# Fitting an antibody to the NTR domain of secreted frizzled-related protein 5

A phenylalanine lay at the heart of the site, on a helix in the NTR domain of mouse secreted frizzled-related protein 5. It formed an aromatic patch with a second phenylalanine and a tyrosine, beside another helix bearing acidic side chains. All structures and binding outcomes here were computed predictions, not laboratory measurements.

Target sequence: CAQCEMEHSADGLMEQMCSSDFVVKMRIKEIKIDNGDRKLIGAQKKKKLLKAGPLKRKDTKKLVLHMKNGASCPCPQLDNLTGSFLVMGRKVEGQLLLTAVYRWDKKNKEMKFAVKFMFSYPC

Starting antibody Fv: VH: QVQLVQSGAEVKKPGSSVKVSCKASGGSTGSYYIHWVRQAPGQGLEWMGGIDPKKGTTDYNQRFKGRVTITADESTSTAYMELSSLRSEDTAVYYCARSSVFNKPFRYFPYWGQGTLVTVSS VL: DIVMTQTPLSLSVTPGQPASISCRSSQSLLGEFKINFVHWYLQKPGQSPQLLIYFAMLRASGVPDRFSGSGSGTDFTLKISRVEAEDVGVYYCMQSLQLPATFGQGTKLEIK

The prefixes H: and L: mark the antibody's heavy and light chains, and target residues have no prefix. Numbering runs sequentially along each chain.

## The heavy chain and the acidic helix

The first mutant made the swap H:S28T in CDR-H1, where H:Ser28 hydrogen-bonded to the target's Glu15. Carrying it, the binder was predicted to attach about as firmly as the starting design, which was retained. Threonine made the same bond, probably because it also offers a hydroxyl.

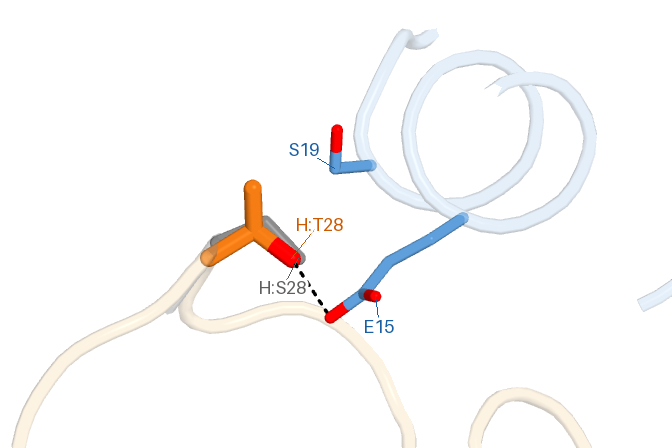
H:S28T is shown with Glu15 and Ser19, with the old side chain gray, the new one orange and target residues blue. The close-ups each come from a single predicted structure, whose polar contacts are dashed; the description keeps to bonds found in a majority of the models.

H:V101D replaced a CDR-H3 valine that rested against Glu15 and Cys18. There was reason to expect binding neither stronger nor weaker, and the swap was set aside. Aspartate put a negative charge near Glu15, which lost its salt bridge to H:Arg98. New contacts elsewhere, including H:Phe102 against Glu15, may have offset the repulsion.

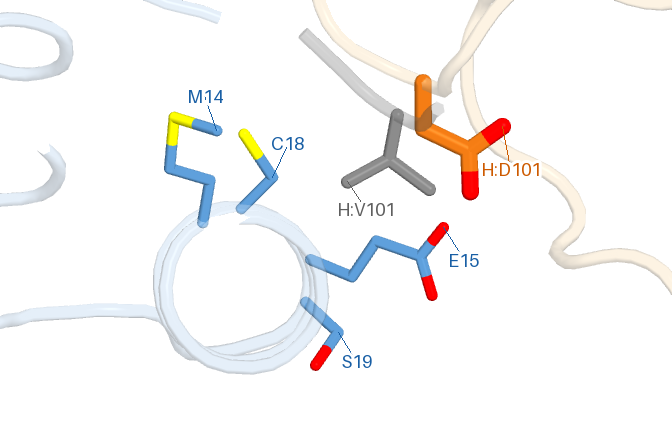
H:V101D is shown with the target's Met14, Glu15, Cys18 and Ser19.

## Around the aromatic patch

One mutant combined H:N103P in CDR-H3 with L:L58N in CDR-L2. H:Asn103 had only grazed Cys123, while L:Leu58 lay against Phe113. This variant's affinity was estimated to be lower than that of the best design so far, and it was dropped. Proline reached Phe117, but L:Asn58 scarcely met Phe113, and the antibody shifted, losing hydrogen bonds to Asp11 and Lys116. Proline may have constrained the loop, though this mutant could not separate the two swaps.

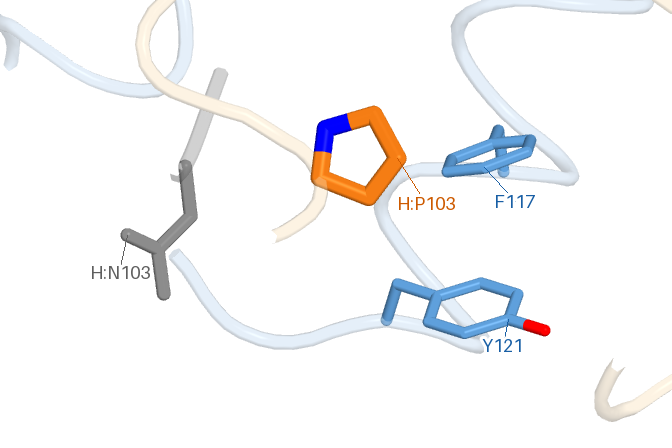
H:N103P is shown with the target's Phe117 and Tyr121, the old binder laid onto the new pose.

L:L58I exchanged that leucine beside Phe113 for its isomer. With this swap, the binder was expected to hold on about as firmly as before, so leucine stayed. Isoleucine kept Phe113 and also reached Ala10 and Glu110, showing that extra contacts need not improve a design.

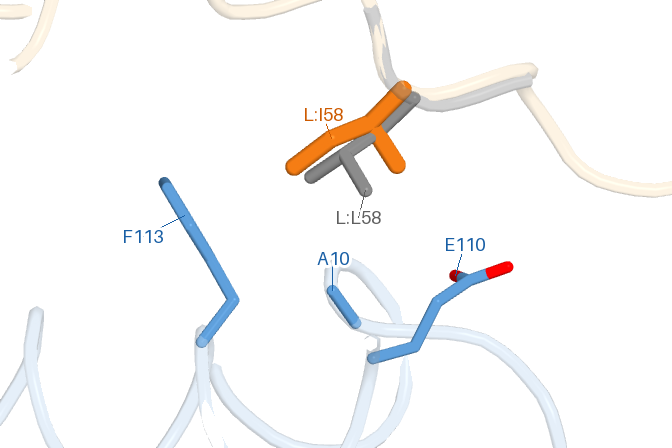
L:L58I is shown with the target's Ala10, Glu110 and Phe113.

H:P105Y changed a CDR-H3 proline that had no lasting contact with the target. There was reason to expect stronger binding, and this mutant became the best design so far. The tyrosine settled against Tyr121 and neighboring H:Phe106 met Phe117, although H:Phe102 left Met14. The likely benefit was fuller coverage of the aromatic patch, perhaps helped by a less constrained backbone.

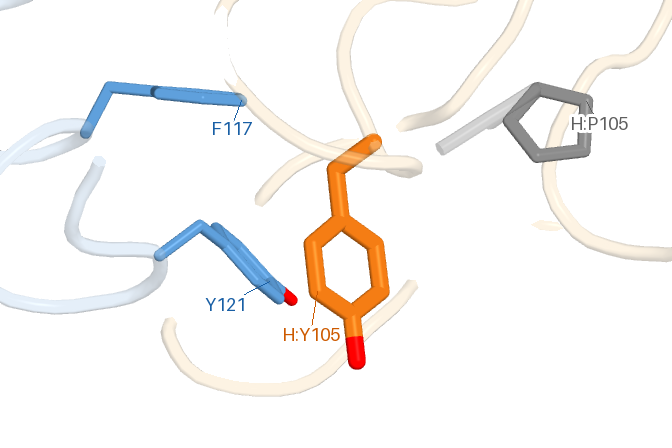
H:P105Y is shown with the target's Phe117 and Tyr121, the old binder laid onto the new pose.

## Asp11 and the light-chain surface

With H:Tyr105 in place, H:Y108S shrank a CDR-H3 tyrosine that both pressed against Asp11 and hydrogen-bonded to it. The variant's estimated affinity fell far below that of the best design so far, and it was discarded. Serine still bonded to Asp11, but the ring's packing vanished, as did the contact between H:Phe106 and Phe117. Side-chain bulk therefore seemed to matter more than the hydroxyl, possibly as support for the loop.

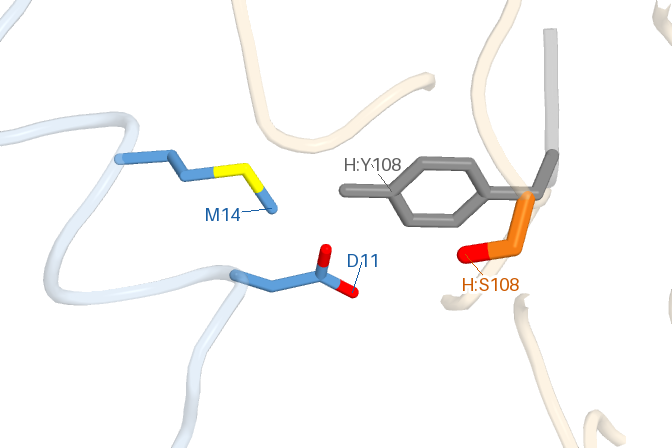
H:Y108S is shown with the target's Asp11 and Met14.

L:F33H and L:F37I came together in CDR-L1. L:Phe33 had touched Ser120 and made a backbone hydrogen bond to Lys116, while L:Phe37 leaned on Tyr121. Carrying both swaps, the binder was predicted to attach less firmly, though with some doubt, and neither was kept. Histidine lay against Ser120 and Tyr121 without the Lys116 bond, isoleucine hardly reached Tyr121, and L:Glu32 lost its backbone bond to Tyr121. Either swap could have loosened the loop's fit.

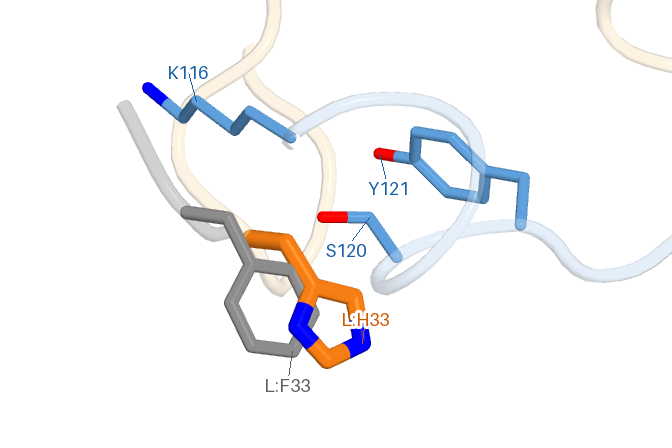
L:F33H is shown with the target's Lys116, Ser120 and Tyr121.

L:Y54K put a positive charge in place of a framework tyrosine that sat against Asp11 and hydrogen-bonded to its backbone. There was reason to expect much weaker binding, so tyrosine remained. The mutant could not be placed reliably on the target, leaving no contacts to interpret. Plausibly, a flexible lysine could not replace the ring's shape, however suitable its charge looked.

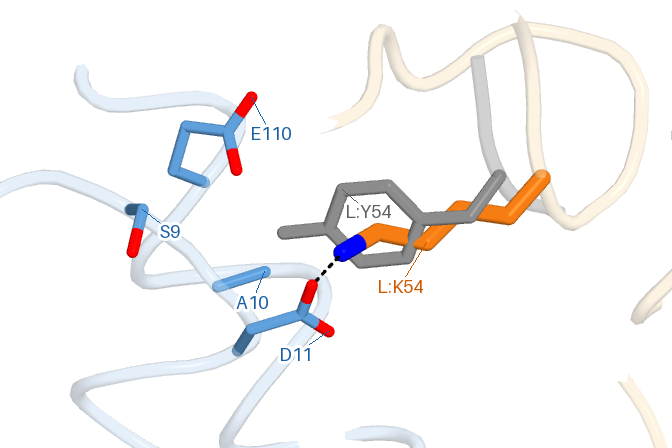
L:Y54K is shown with the target's Ser9, Ala10, Asp11 and Glu110.

L:M57I altered a CDR-L2 methionine that touched Phe113. This variant's affinity was estimated to be close to that of the best design so far, which stood unchanged. Isoleucine made no consistent contact with the target, suggesting that the methionine's contribution was small or easily made up elsewhere.

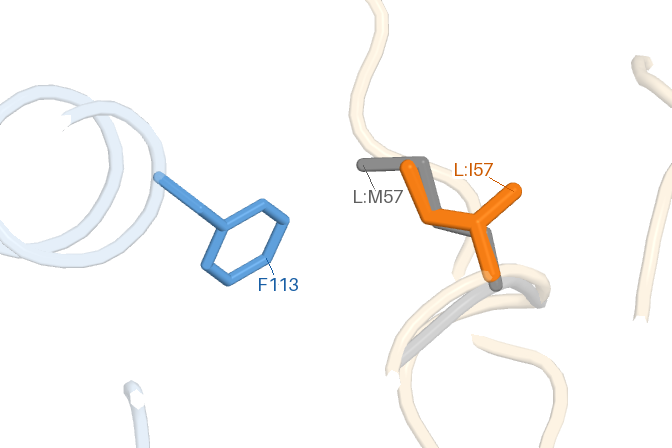
L:M57I is shown with the target's Phe113.

H:Y108L and L:F33S jointly replaced the tyrosine bonded to Asp11 and the phenylalanine beside Lys116 and Ser120. Carrying the pair, the binder was predicted to attach with roughly equal firmness, and the pair was not adopted. Leucine only brushed Asp11, while L:Ser33 touched Lys116 and hydrogen-bonded to Ser120. Leucine may have supplied bulk that H:Ser108 had lacked, or the light-chain swap may have masked a loss.

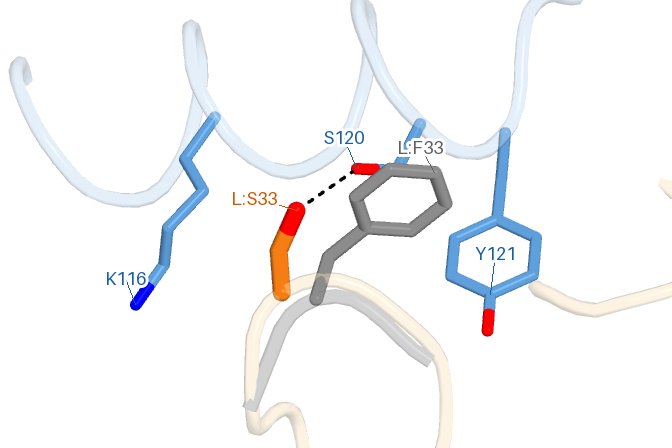
L:F33S is shown with the target's Lys116, Ser120 and Tyr121.

## CDR-L2 and the paired phenylalanines

L:F55W enlarged a CDR-L2 ring that nestled against both Phe113 and Phe117. There was reason to expect far weaker binding, and the swap was rejected. No dependable arrangement of the complex emerged, so the cause was uncertain, but tryptophan may have been too large for a closely fitted space.

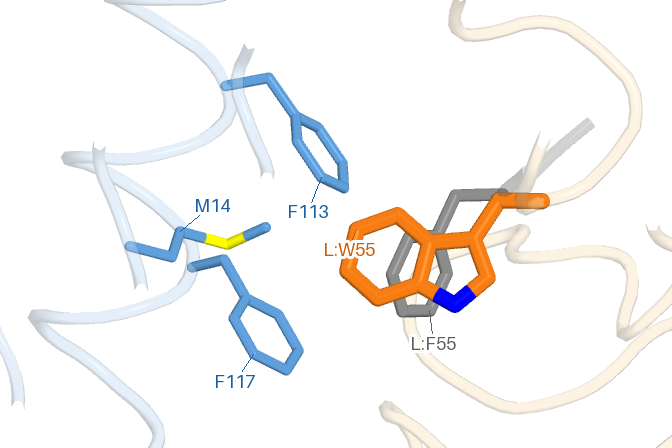
L:F55W is shown with the target's Met14, Phe113 and Phe117.

L:L58N then appeared alone, again replacing the leucine on Phe113. The variant's estimated affinity was near that of the best design so far, and leucine was retained. Asparagine still touched Phe113, while the antibody shifted, giving up hydrogen bonds to Asp11 and gaining others between H:Thr29 and Glu15. This pointed toward H:N103P, or the combination, as the trouble in the earlier pair, although that mutant had also lacked H:Tyr105.

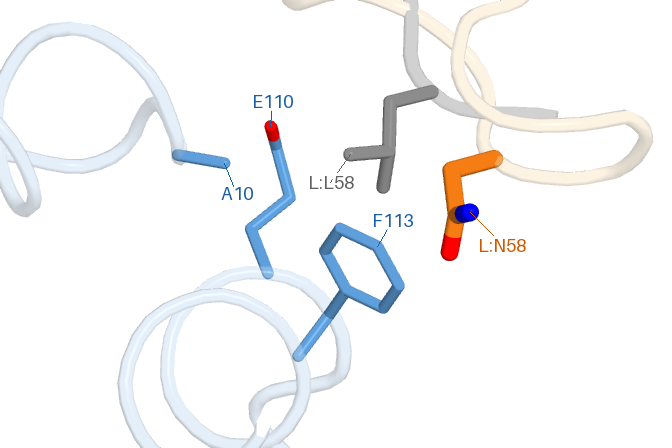
L:L58N is shown with the target's Ala10, Glu110 and Phe113.

L:F55I replaced the ring against Phe113 and Phe117 with a smaller, branched side chain. With isoleucine there, the binder was expected to attach far less firmly, so phenylalanine stayed. Again the complex could not be modelled with confidence. Since larger and smaller hydrophobic residues both fared badly, the position probably depended on phenylalanine's particular size and flat shape.

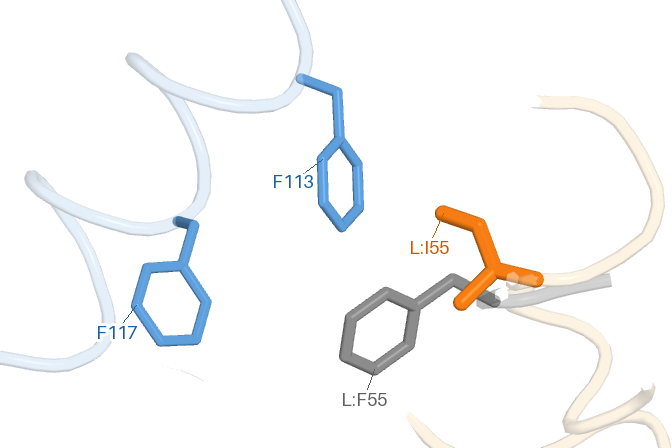
L:F55I is shown with the target's Phe113 and Phe117.

## CDR-H3 and CDR-L1 across the site

H:S100R lengthened a CDR-H3 residue that hydrogen-bonded to Asp11. There was reason to expect that it made binding stronger, and it joined H:P105Y in the best design so far. Arginine formed salt bridges with Glu7, Asp11 and Glu15 and lay along the latter two, while H:Tyr108 lost its hold on Asp11. A long, positive side chain apparently suited this cluster of carboxylates, reaching across it as serine could not.

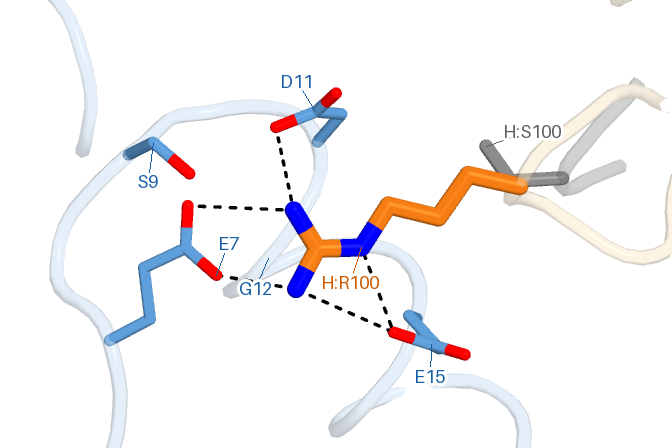
H:S100R is shown with the target's Glu7, Ser9, Asp11, Gly12 and Glu15.

L:F37M removed the CDR-L1 ring that now rested on both Phe117 and Tyr121. This variant's affinity was estimated to be far lower than that of the best design so far, and it went no further. Methionine found no stable contact, and H:Asn103 lost a hydrogen bond to the Tyr121 backbone. Isoleucine had also made little contact here, which suggested that a rigid ring was needed to reach the aromatic patch.

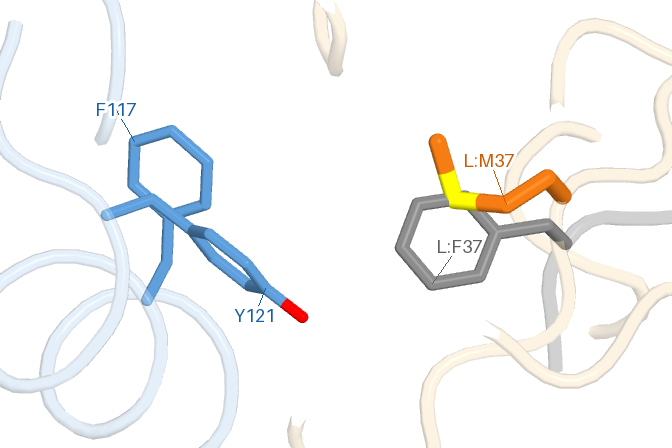
L:F37M is shown with the target's Phe117 and Tyr121.

H:V101N and L:F33N introduced asparagines where H:Val101 touched Met14 and Cys18 and where L:Phe33 touched Lys116 and Ser120. Carrying both, the binder was predicted to attach more firmly, and both were kept. L:Asn33 hydrogen-bonded to Ser120 and made a backbone hydrogen bond to Lys116, whereas H:Asn101 had no persistent target contact. H:Tyr108 regained Asp11, and H:Arg100 let go of Glu7. The polar fit at Ser120 may have helped, but neither swap was tested alone, so the credit belonged to the pair.

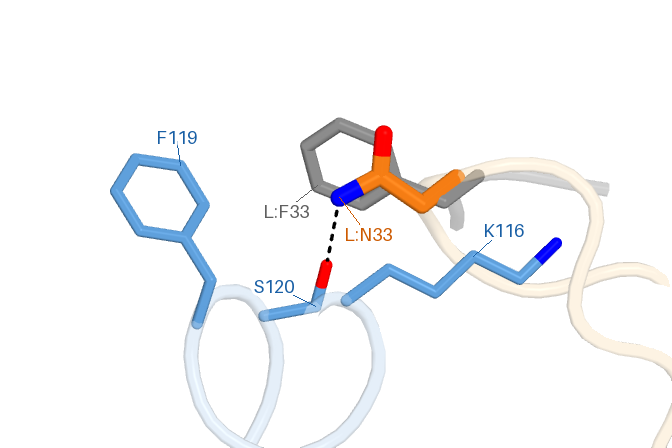
L:F33N is shown with the target's Lys116, Phe119 and Ser120.

## The interface as a whole

The best design overall carried H:S100R, H:V101N, H:P105Y and L:F33N. Its predicted binding was far better than that of the starting antibody, and its interface was modelled with confidence.

Final antibody Fv: VH: QVQLVQSGAEVKKPGSSVKVSCKASGGSTGSYYIHWVRQAPGQGLEWMGGIDPKKGTTDYNQRFKGRVTITADESTSTAYMELSSLRSEDTAVYYCARSRNFNKYFRYFPYWGQGTLVTVSS VL: DIVMTQTPLSLSVTPGQPASISCRSSQSLLGENKINFVHWYLQKPGQSPQLLIYFAMLRASGVPDRFSGSGSGTDFTLKISRVEAEDVGVYYCMQSLQLPATFGQGTKLEIK

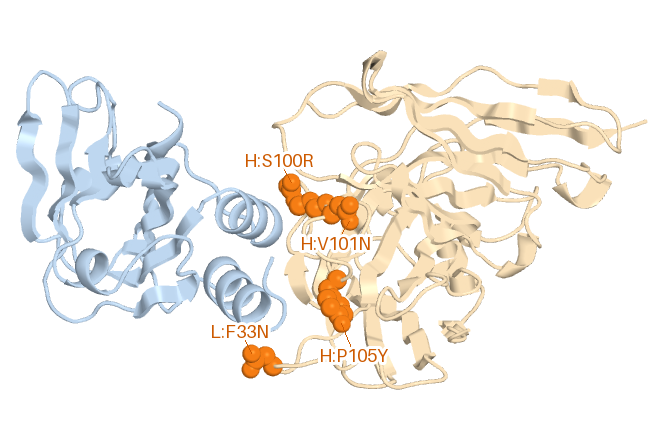
The final complex is shown with the target pale blue, the binder pale orange and the side chains that differ from the start as orange spheres.

The predictions favored a binder that met the target's aromatic patch with rings of its own: L:Phe55 against Phe113 and Phe117, and L:Phe37 and H:Tyr105 against Phe117 and Tyr121. On the acidic helix, they favored a long positive side chain, H:Arg100, bridging Asp11 and Glu15, with L:Tyr54 and a bulky residue such as H:Tyr108 beside Asp11. Polar L:Asn33, next to Lys116 and Ser120, was favored in combination with H:Asn101. The single swaps tried at H:Ser28, L:Met57 and L:Leu58 made little difference.

The predictions argued against resizing L:Phe55, removing the ring of L:Phe37, shrinking H:Tyr108 to serine and, less certainly, putting proline in place of H:Asn103. They also favored positive charge only selectively: arginine in place of H:Ser100 improved the design, while lysine in place of L:Tyr54, beside the same aspartate, made it far worse.